Side-chain replacements in a minibinder against a Myroides sensor histidine kinase

Target (a Myroides sensor histidine kinase, possibly one domain of it): MIEDLLALQKNQWNTEFLLDYENTVDLEDLPALDKVNTYFIIREAIQNVNKYSQASICKVSFTKEKKNVVIKIKDNGVGFDEGSSRDGMGLHNMNERAIALHSELIIYSKKGMGTELMFKIKIK

Starting binder (77 residues): DEEEEEEEEIEKEMKKLKKAAKEGKPKAFKYSLFKIAKKEEEEEDDEEEEITEPDMLIFAFLFGGKDVYKLVKRIFQ

Computed backbone of the complex, before any changes:
């Protein structure tokens, strides 16, 4: 199941990046625009980890749940409490893309416990 | 109809992206990635924004699948 747990931070990031995917995940039939929207959500989430989290590890995971692929971006950084300001985190843009995917962006974070961003994409 | 044309353009560029990965051409790969992703930020001097190794790996996985992802990972390691 775990195939590529290695991502090395070079000059730009102090955070280790890991990609994990179940072998049953198959995104070939996903429409191209859905792939674009998915990519930008993940990219923005990774940028937020790099900018705000002080995390040493960021893991992007793809798991299959029936006709959905669940995507999670989880870090071990500082986290934040509900109600804290999130200016500059690109949440508006990520929410717009999730709506285009007919999905919902779910963020779980607590100070000292890191942050997890999750959304689902429907596949055939 | 415009959504169909946009998807056809993306599909065409996806073929070029897969070819660039198989041929070990990282500049061509990044160019196809930019064309698919389109620059969406409005800041005119944000040309400094870089596509990083994690960006390329995620993009390869989403658009090229597991085989393309493994090829891109090898090229950029």
């Amino acid at each position: 199941m775990i195939e590529d747990l290695l991502a090395l931070q070079k000059n730009q990031w102090n955070t280790e990046f890991l990609l994990d995917y179940e072998n049953t995940v198959d995104l070939e039939d996903l429409p191209a625009l859905d792939k674009v929207n998915t990519y930008f959500i993940i990219r923005e989430a990774i940028q937020n980890v790099n900018k705000y989290s002080q995390a040493s590890i960021c893991k992007v995971s793809f798991t299959k749940e029936k006709k959905n692929v669940v995507i999670k971006i989880k870090d071990n950084g500082v986290g934040f409490d509900e109600g804290s300001s999130r200016d500059g985190m690109g949440l508006h843009n990520m929410n717009e893309r999730a709506i285009a995917l007919h999905s919902e962006l779910i963020i779980y974070s607590k100070k000292g416990m890191g942050t997890e961003l999750m959304f689902k994409i429907k596949i055939k | 109809d415009e959504e169909e044309e946009e998807e056809e353009e993306i599909e065409k560029e996806m073929k070029k992206l897969k070819k660039a990965a198989k041929e070990g051409k990282p500049k061509a790969f990044k160019y196809s990635l930019f064309k698919i992703a389109k620059k969406e930020e409005e800041e005119e001097d944000d040309e400094e924004e870089e596509i990083t190794e994690p960006d390329m790996l995620i993009f390869a996985f989403l658009f090229g699948g597991k085989d393309v992802y493994k090829l891109v990972k090898r090229i950029f390691q």

The site on the target comprised a helical face bearing Ala32, Leu33, Lys35, Val36, Thr38, Tyr39, Phe40, Ile42 and Arg43, with Arg97 nearby, and a neighbouring strand and loop surface including Asp4, Leu19, Tyr21, Leu27, Glu28 and Phe62. All structures and binding outcomes here were computational predictions, not experimental measurements.

Each design was compared with the parent, the best design up to that point. Replacements always refer to the binder, and target residues are identified as such.

Design 1. M14E+I58L+F61Y was expected to reduce affinity sharply, and no reliable complex was modelled. In the parent, Met14 of helix 1 touched target Ala32. On helix 3, Ile58 lay against target Phe17, Leu19, Ile42 and Val60, and Phe61 against target Tyr21, Leu27 and Phe62. A charge at a nonpolar contact or altered side-chain shape could have been responsible, but the effects were not separable.

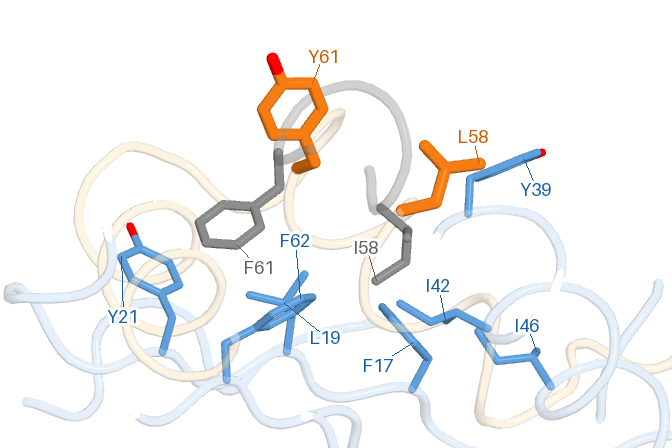
I58L and F61Y laid onto the parent's pose near target Leu19, Tyr21, Ile42 and Phe62, with old side chains gray, new ones orange and target residues blue. These views use one predicted model apiece and draw its polar contacts as dashes; the text follows the consensus of the predictions, so the two can differ.

Design 2. E7V+I10L+D45G left the ranking essentially unchanged, and the parent was retained. In helix 1, Val7 touched target Leu33 as glutamate had, while Leu10 kept target Val36 but lost Leu33. Loop position 45 made no steady contact in either form.

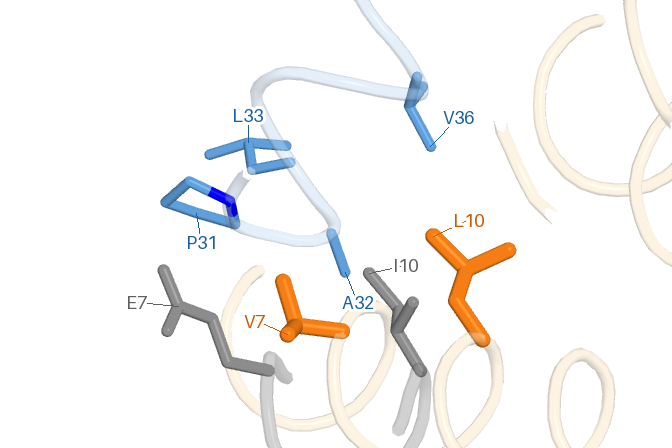
I10L and E7V beside target Ala32, Leu33 and Val36.

Design 3. For E49M the predicted effect was positive, and this design became the parent. Glu49, in a loop, had formed a salt bridge with target Arg43 and a hydrogen bond to target Gln47. Methionine instead lay against target Phe40 and Arg43, while the backbone of binder Glu50 gained a hydrogen bond to that arginine and binder Asp55 reached target Tyr39. A flexible nonpolar chain may have suited the aromatic ring and the arginine's aliphatic stem better than an exposed ion pair did.

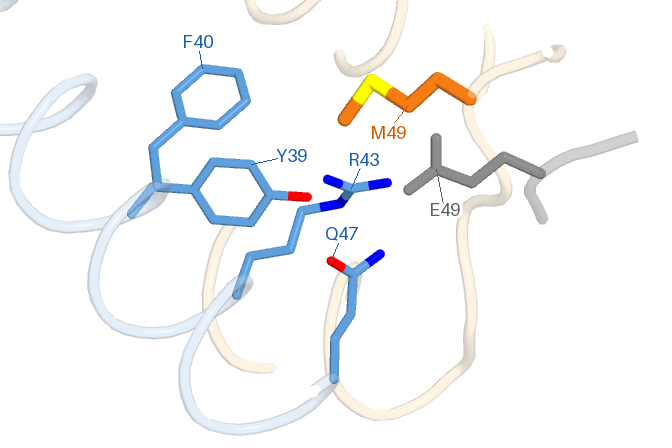
E49M with target Tyr39, Phe40, Arg43 and Gln47.

Design 4. F34K+E43M+F61Y+F63L ranked higher and was carried forward. Tyr61 kept the phenylalanine's contacts with target Leu19, Tyr21 and Phe62 and added Leu27. Leu63 exchanged packing on target Lys35 and Val36 for a backbone hydrogen bond to Lys35, while positions 34 and 43 made no steady contact. Binder Lys18 and Glu40 gained salt bridges to target Glu28 and Arg97, respectively, although Met49 lost its packing. No one replacement could be credited, but Tyr61 alone now seemed an unlikely explanation for design 1.

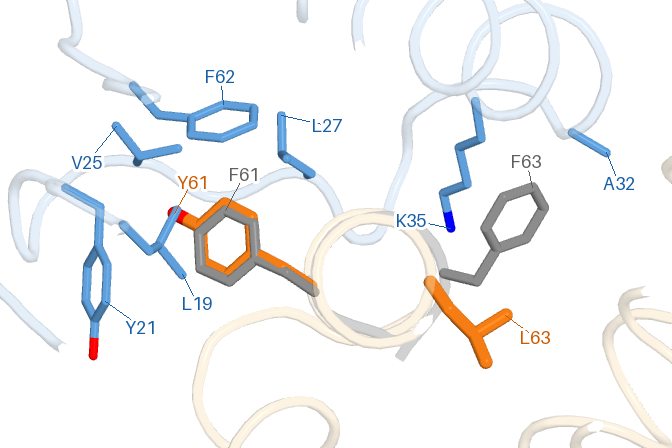
F61Y and F63L among target Leu19, Tyr21, Leu27, Lys35 and Phe62.

Design 5. With I10F+D55Y+K73I, the predicted effect was strongly negative, and no dependable pose emerged. Ile10 had touched target Leu33, and Asp55 of helix 3 had packed on target Tyr39 and paired with target Arg43. Lys73 of helix 4 had paired with target Asp4 and hydrogen-bonded to the target backbone at Leu5. Removing two salt bridges while adding two bulky rings plausibly explained the loss.

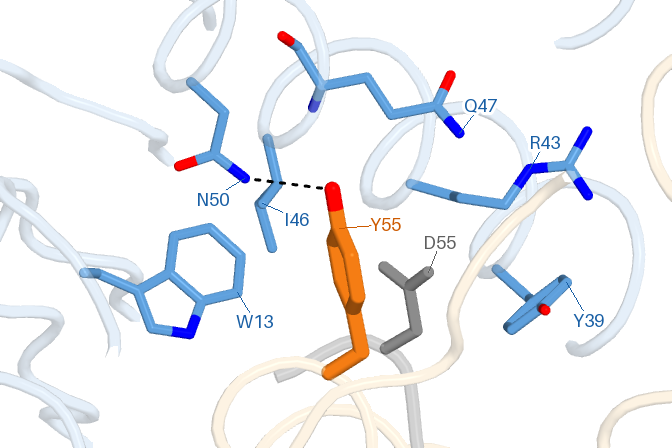
D55Y near target Tyr39, Arg43 and Ile46.

Design 6. E50D+Y61F+K73R ranked level with the parent and was not adopted. Asp50 preserved the hydrogen bond to target Arg43, as expected for a bond made by the backbone. Phe61 stayed against target Tyr21, Leu27 and Phe62, suggesting that the ring mattered more than the hydroxyl. Arg73 kept the hydrogen bond to target Leu5 and touched target Asp4, though without the salt bridge.

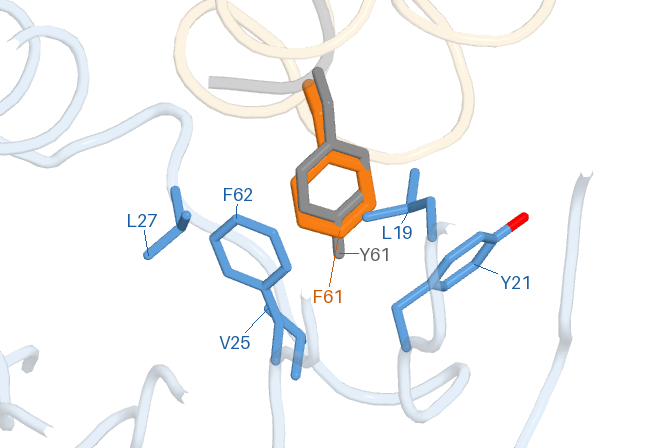
Y61F beside target Leu19, Tyr21, Val25, Leu27 and Phe62.

Design 7. I58V had no appreciable effect on predicted affinity, so isoleucine stayed. Valine retained target Leu6 and Ile42 but no longer reached target Val60. This hydrophobic patch apparently tolerated a β-branched side chain one carbon smaller.

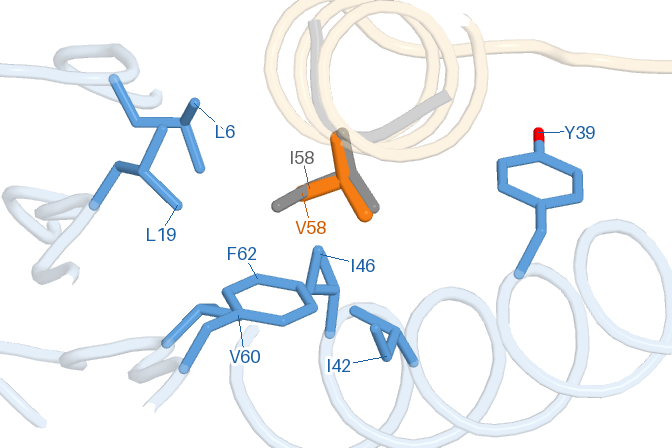
I58V with target Leu6, Ile42 and Val60.

Design 8. L57V+L62N+K73Q ranked far lower and could not be placed on the target with confidence. Leu57 had touched target Leu6, and Leu62 of helix 3 had nestled against target Thr38, Tyr39 and Phe62. A polar amide in that largely nonpolar pocket was a likely liability, although shortening residue 57 and removing the charge opposite target Asp4 may also have contributed.

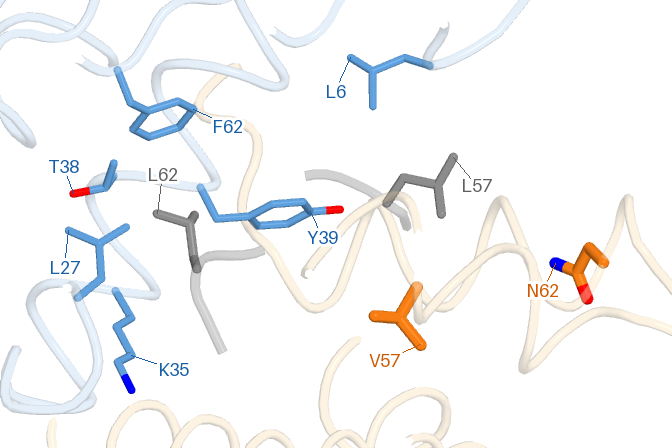
L62N and L57V laid onto the parent's pose near target Leu6, Thr38, Tyr39 and Phe62.

Design 9. A large reduction in affinity was expected for I36R+E40R+G64S+Y69K, which gave no credible complex. In helix 2, Ile36 had touched target Val36, and Glu40 had contacted target Val36 and Phe40 and paired with target Arg97. Tyr69 of helix 4 had covered target Leu6 and Leu19 and hydrogen-bonded to target Asp4, whereas Gly64 had no steady partner. The design put three positive charges at largely hydrophobic contacts, one facing an arginine, which was probably unfavorable.

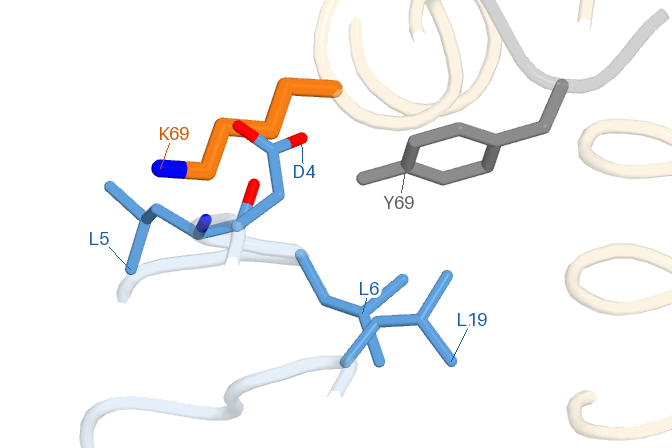
Y69K laid onto the parent's pose beside target Asp4, Leu6 and Leu19.

Design 10. E11I+E40A+I75A was expected to enhance affinity and became the parent. Ile11 only grazed target Ala32, which glutamate had packed against, and position 75 stayed clear of the target. Ala40 kept target Phe40 but gave up target Val36 and the Arg97 salt bridge, while binder Phe59 gained target Val36. The contacts did not readily explain the gain, though alanine's preference for helices may have helped.

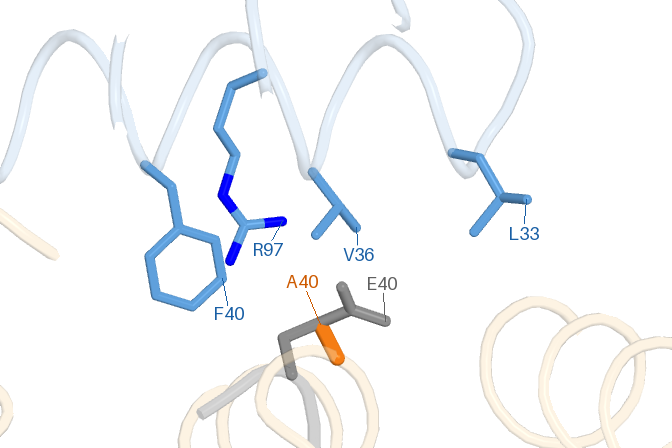
E40A with target Val36, Phe40 and Arg97.

Design 11. The predicted effect of K30I+D46E+E53P was strongly negative. Position 30 in helix 2 and position 46 in the loop had no steady target contact before or after. Pro53, in helix 3, newly touched target Leu8, and binder Met49 regained target Phe40 and Arg43. These added contacts did not account for the decline.

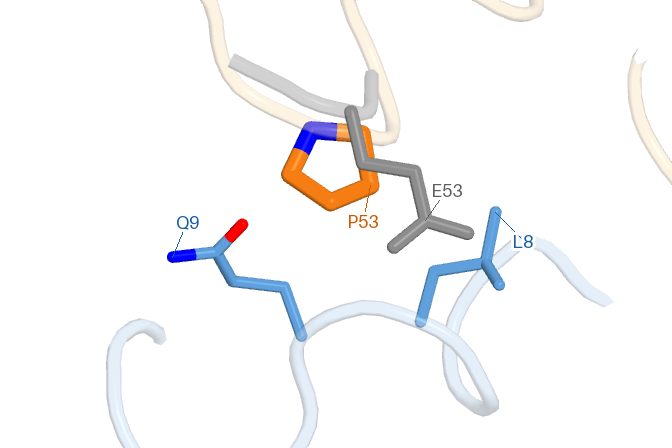
E53P beside target Leu8 and Gln9.

Design 12. E44M ranked lower than the parent. Glu44, in the loop, had no steady partner, whereas methionine reached target Glu96 and Arg97. Placing a nonpolar chain against these charged residues, while removing an acid near an arginine, may have cost more than the packing returned.

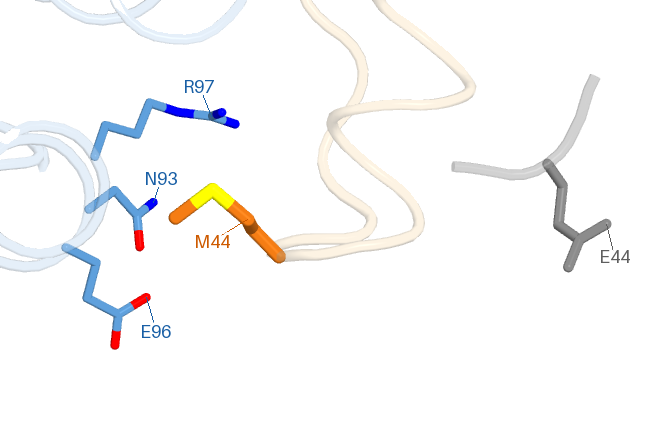
E44M near target Asn93, Glu96 and Arg97, with the old binder laid onto the new pose.

Design 13. L33A+A37M+M49A+D55S was expected to reduce affinity. The two new alanines lost light contacts with target Tyr39 and Arg43, respectively, while Met37 packed on target Tyr39 and Phe40. Ser55 kept target Tyr39 but lost the Arg43 salt bridge, and binder Glu50 lost its hydrogen bond to that arginine. Binder Glu41 switched from target Arg97 to Arg43, which apparently did not make up for the combined changes.

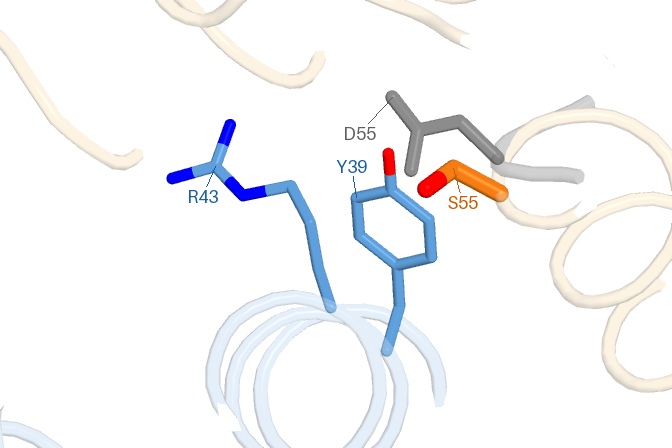
D55S with target Tyr39 and Arg43.

Design 14. A40M+L62R+K73E fell far below the parent, with no trustworthy binding pose. Ala40 had rested on target Phe40. Arg62 would have brought a large charged group into the pocket formed by target Thr38, Tyr39 and Phe62, and Glu73 would have set an acid against target Asp4. Either could have sufficed, but as in design 8, the two positions changed together.

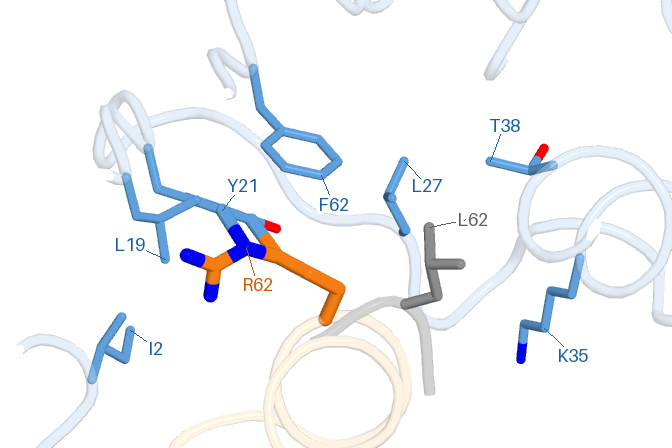
L62R near target Leu27, Lys35, Thr38 and Phe62.

Design 15. For A37W, the predicted effect was negative. Alanine in helix 2 had only brushed target Phe40, whereas tryptophan packed on both Tyr39 and Phe40 of the target. Binder Ala40 lost its own contact with Phe40, although Met49 gained one. The large ring may have disturbed the close approach of helix 2, consistent with the lower rank of the design carrying Met37.

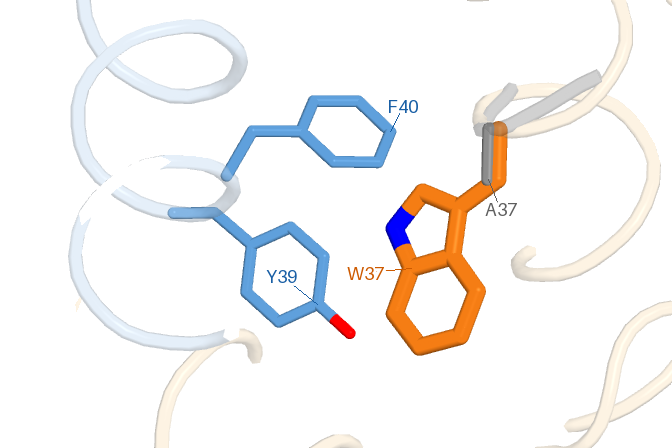
A37W against target Tyr39 and Phe40.

Design 16. D46E+E53P+F76L ranked higher and replaced the parent. None of the three positions contacted the target steadily, and the only gain was a hydrogen bond from binder Asp55 to target Tyr39. Any benefit was presumably indirect, perhaps through proline ordering the start of helix 3. Because design 11 shared two of these replacements, its K30I came under suspicion.

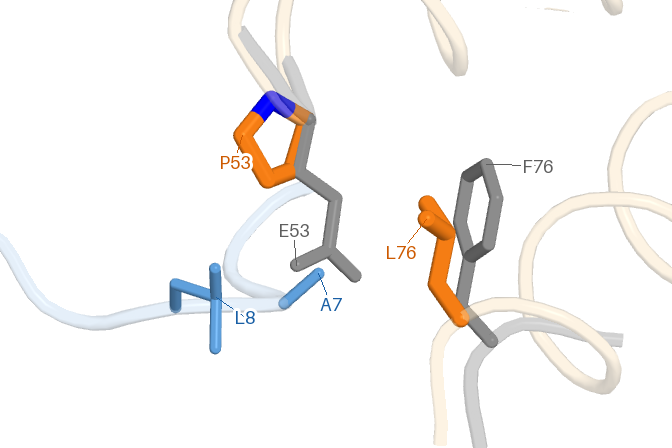
E53P and F76L, shown with target Ala7 and Leu8.

Design 17. I10L+K30I+R74K was expected to reduce affinity greatly. Leu10 packed on target Val36, where isoleucine had made only marginal contacts, and positions 30 and 74 had no steady partners. The contacts offered no explanation. I10L had been tolerated in design 2, so suspicion again fell on K30I, possibly acting through the binder's own fold, although it was never tested alone.

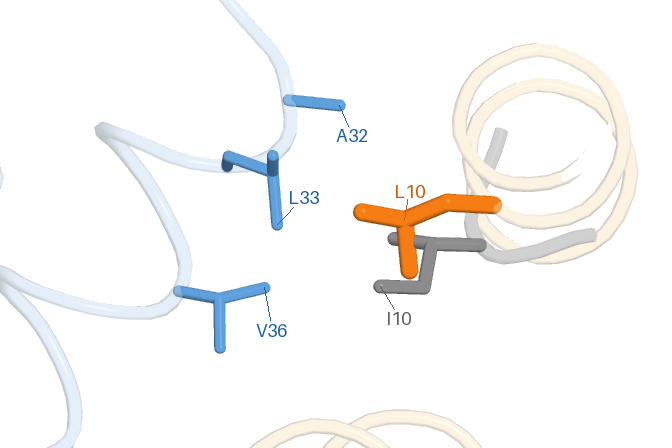
I10L beside target Ala32, Leu33 and Val36.

Design 18. M14F+P54D+Y61W+Y69W ranked much lower. Phe14 extended from target Ala32 to Lys35 and Val36, and Asp54 gained contacts with target Leu8 and Gln9. However, Trp61 lost target Leu27, Trp69 left target Leu19 and merely grazed Leu5, and binder Lys66 lost target Tyr21. The larger rings may have fitted the strand surface poorly, though the four effects were not separated.

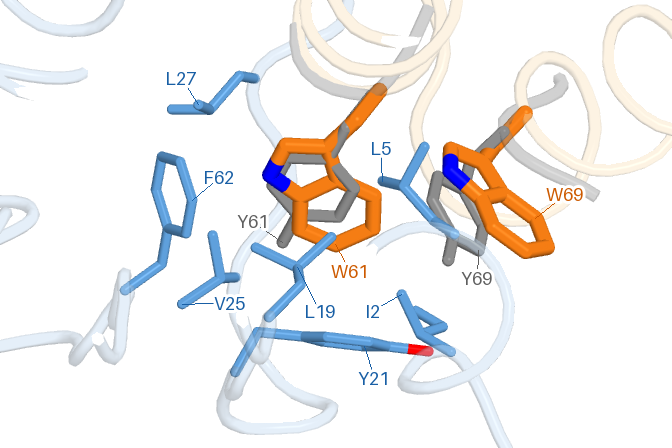
Y61W and Y69W near target Leu5, Leu19, Tyr21, Leu27 and Phe62.

Design 16 was the best overall and ranked far above the start, with a confidently predicted interface. It carried the replacements from designs 3, 4, 10 and 16.

Final binder: DEEEEEEEEIIKEMKKLKKAAKEGKPKAFKYSLKKIAKKAEEMEDEEEMEITPPDMLIFAYLLGGKDVYKLVKRALQ

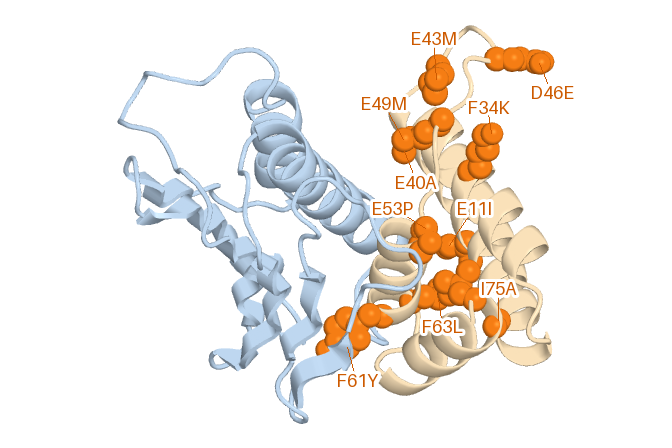
The final complex, with the target pale blue, the binder pale orange and side chains that differ from the start as orange spheres.

The predictions favored a hydrophobic core on binder helix 3: isoleucine or valine at 58 against target Ile42, phenylalanine at 59 on target Val36 and Tyr39, tyrosine or phenylalanine at 61 against target Tyr21, Leu27 and Phe62, and leucine at 62 against target Thr38, Tyr39 and Phe62. Around this core, they favored Asp55, Met49 and the backbone of residue 50 at target Arg43, small residues at 37 and 40 near target Phe40, Tyr69 on target Leu19, and lysine or arginine at 73 near target Asp4. Binder Lys18 and Glu41 supplied outer salt bridges to target Glu28 and Arg97.

Tryptophan at 37 and methionine at 44 were each disfavored on their own, despite adding contacts. On evidence from combined replacements only, the predictions also argued against polar or charged residues at 62, loss of the acid at 55 or the base at 73, tryptophan at 61 or 69, and isoleucine at 30.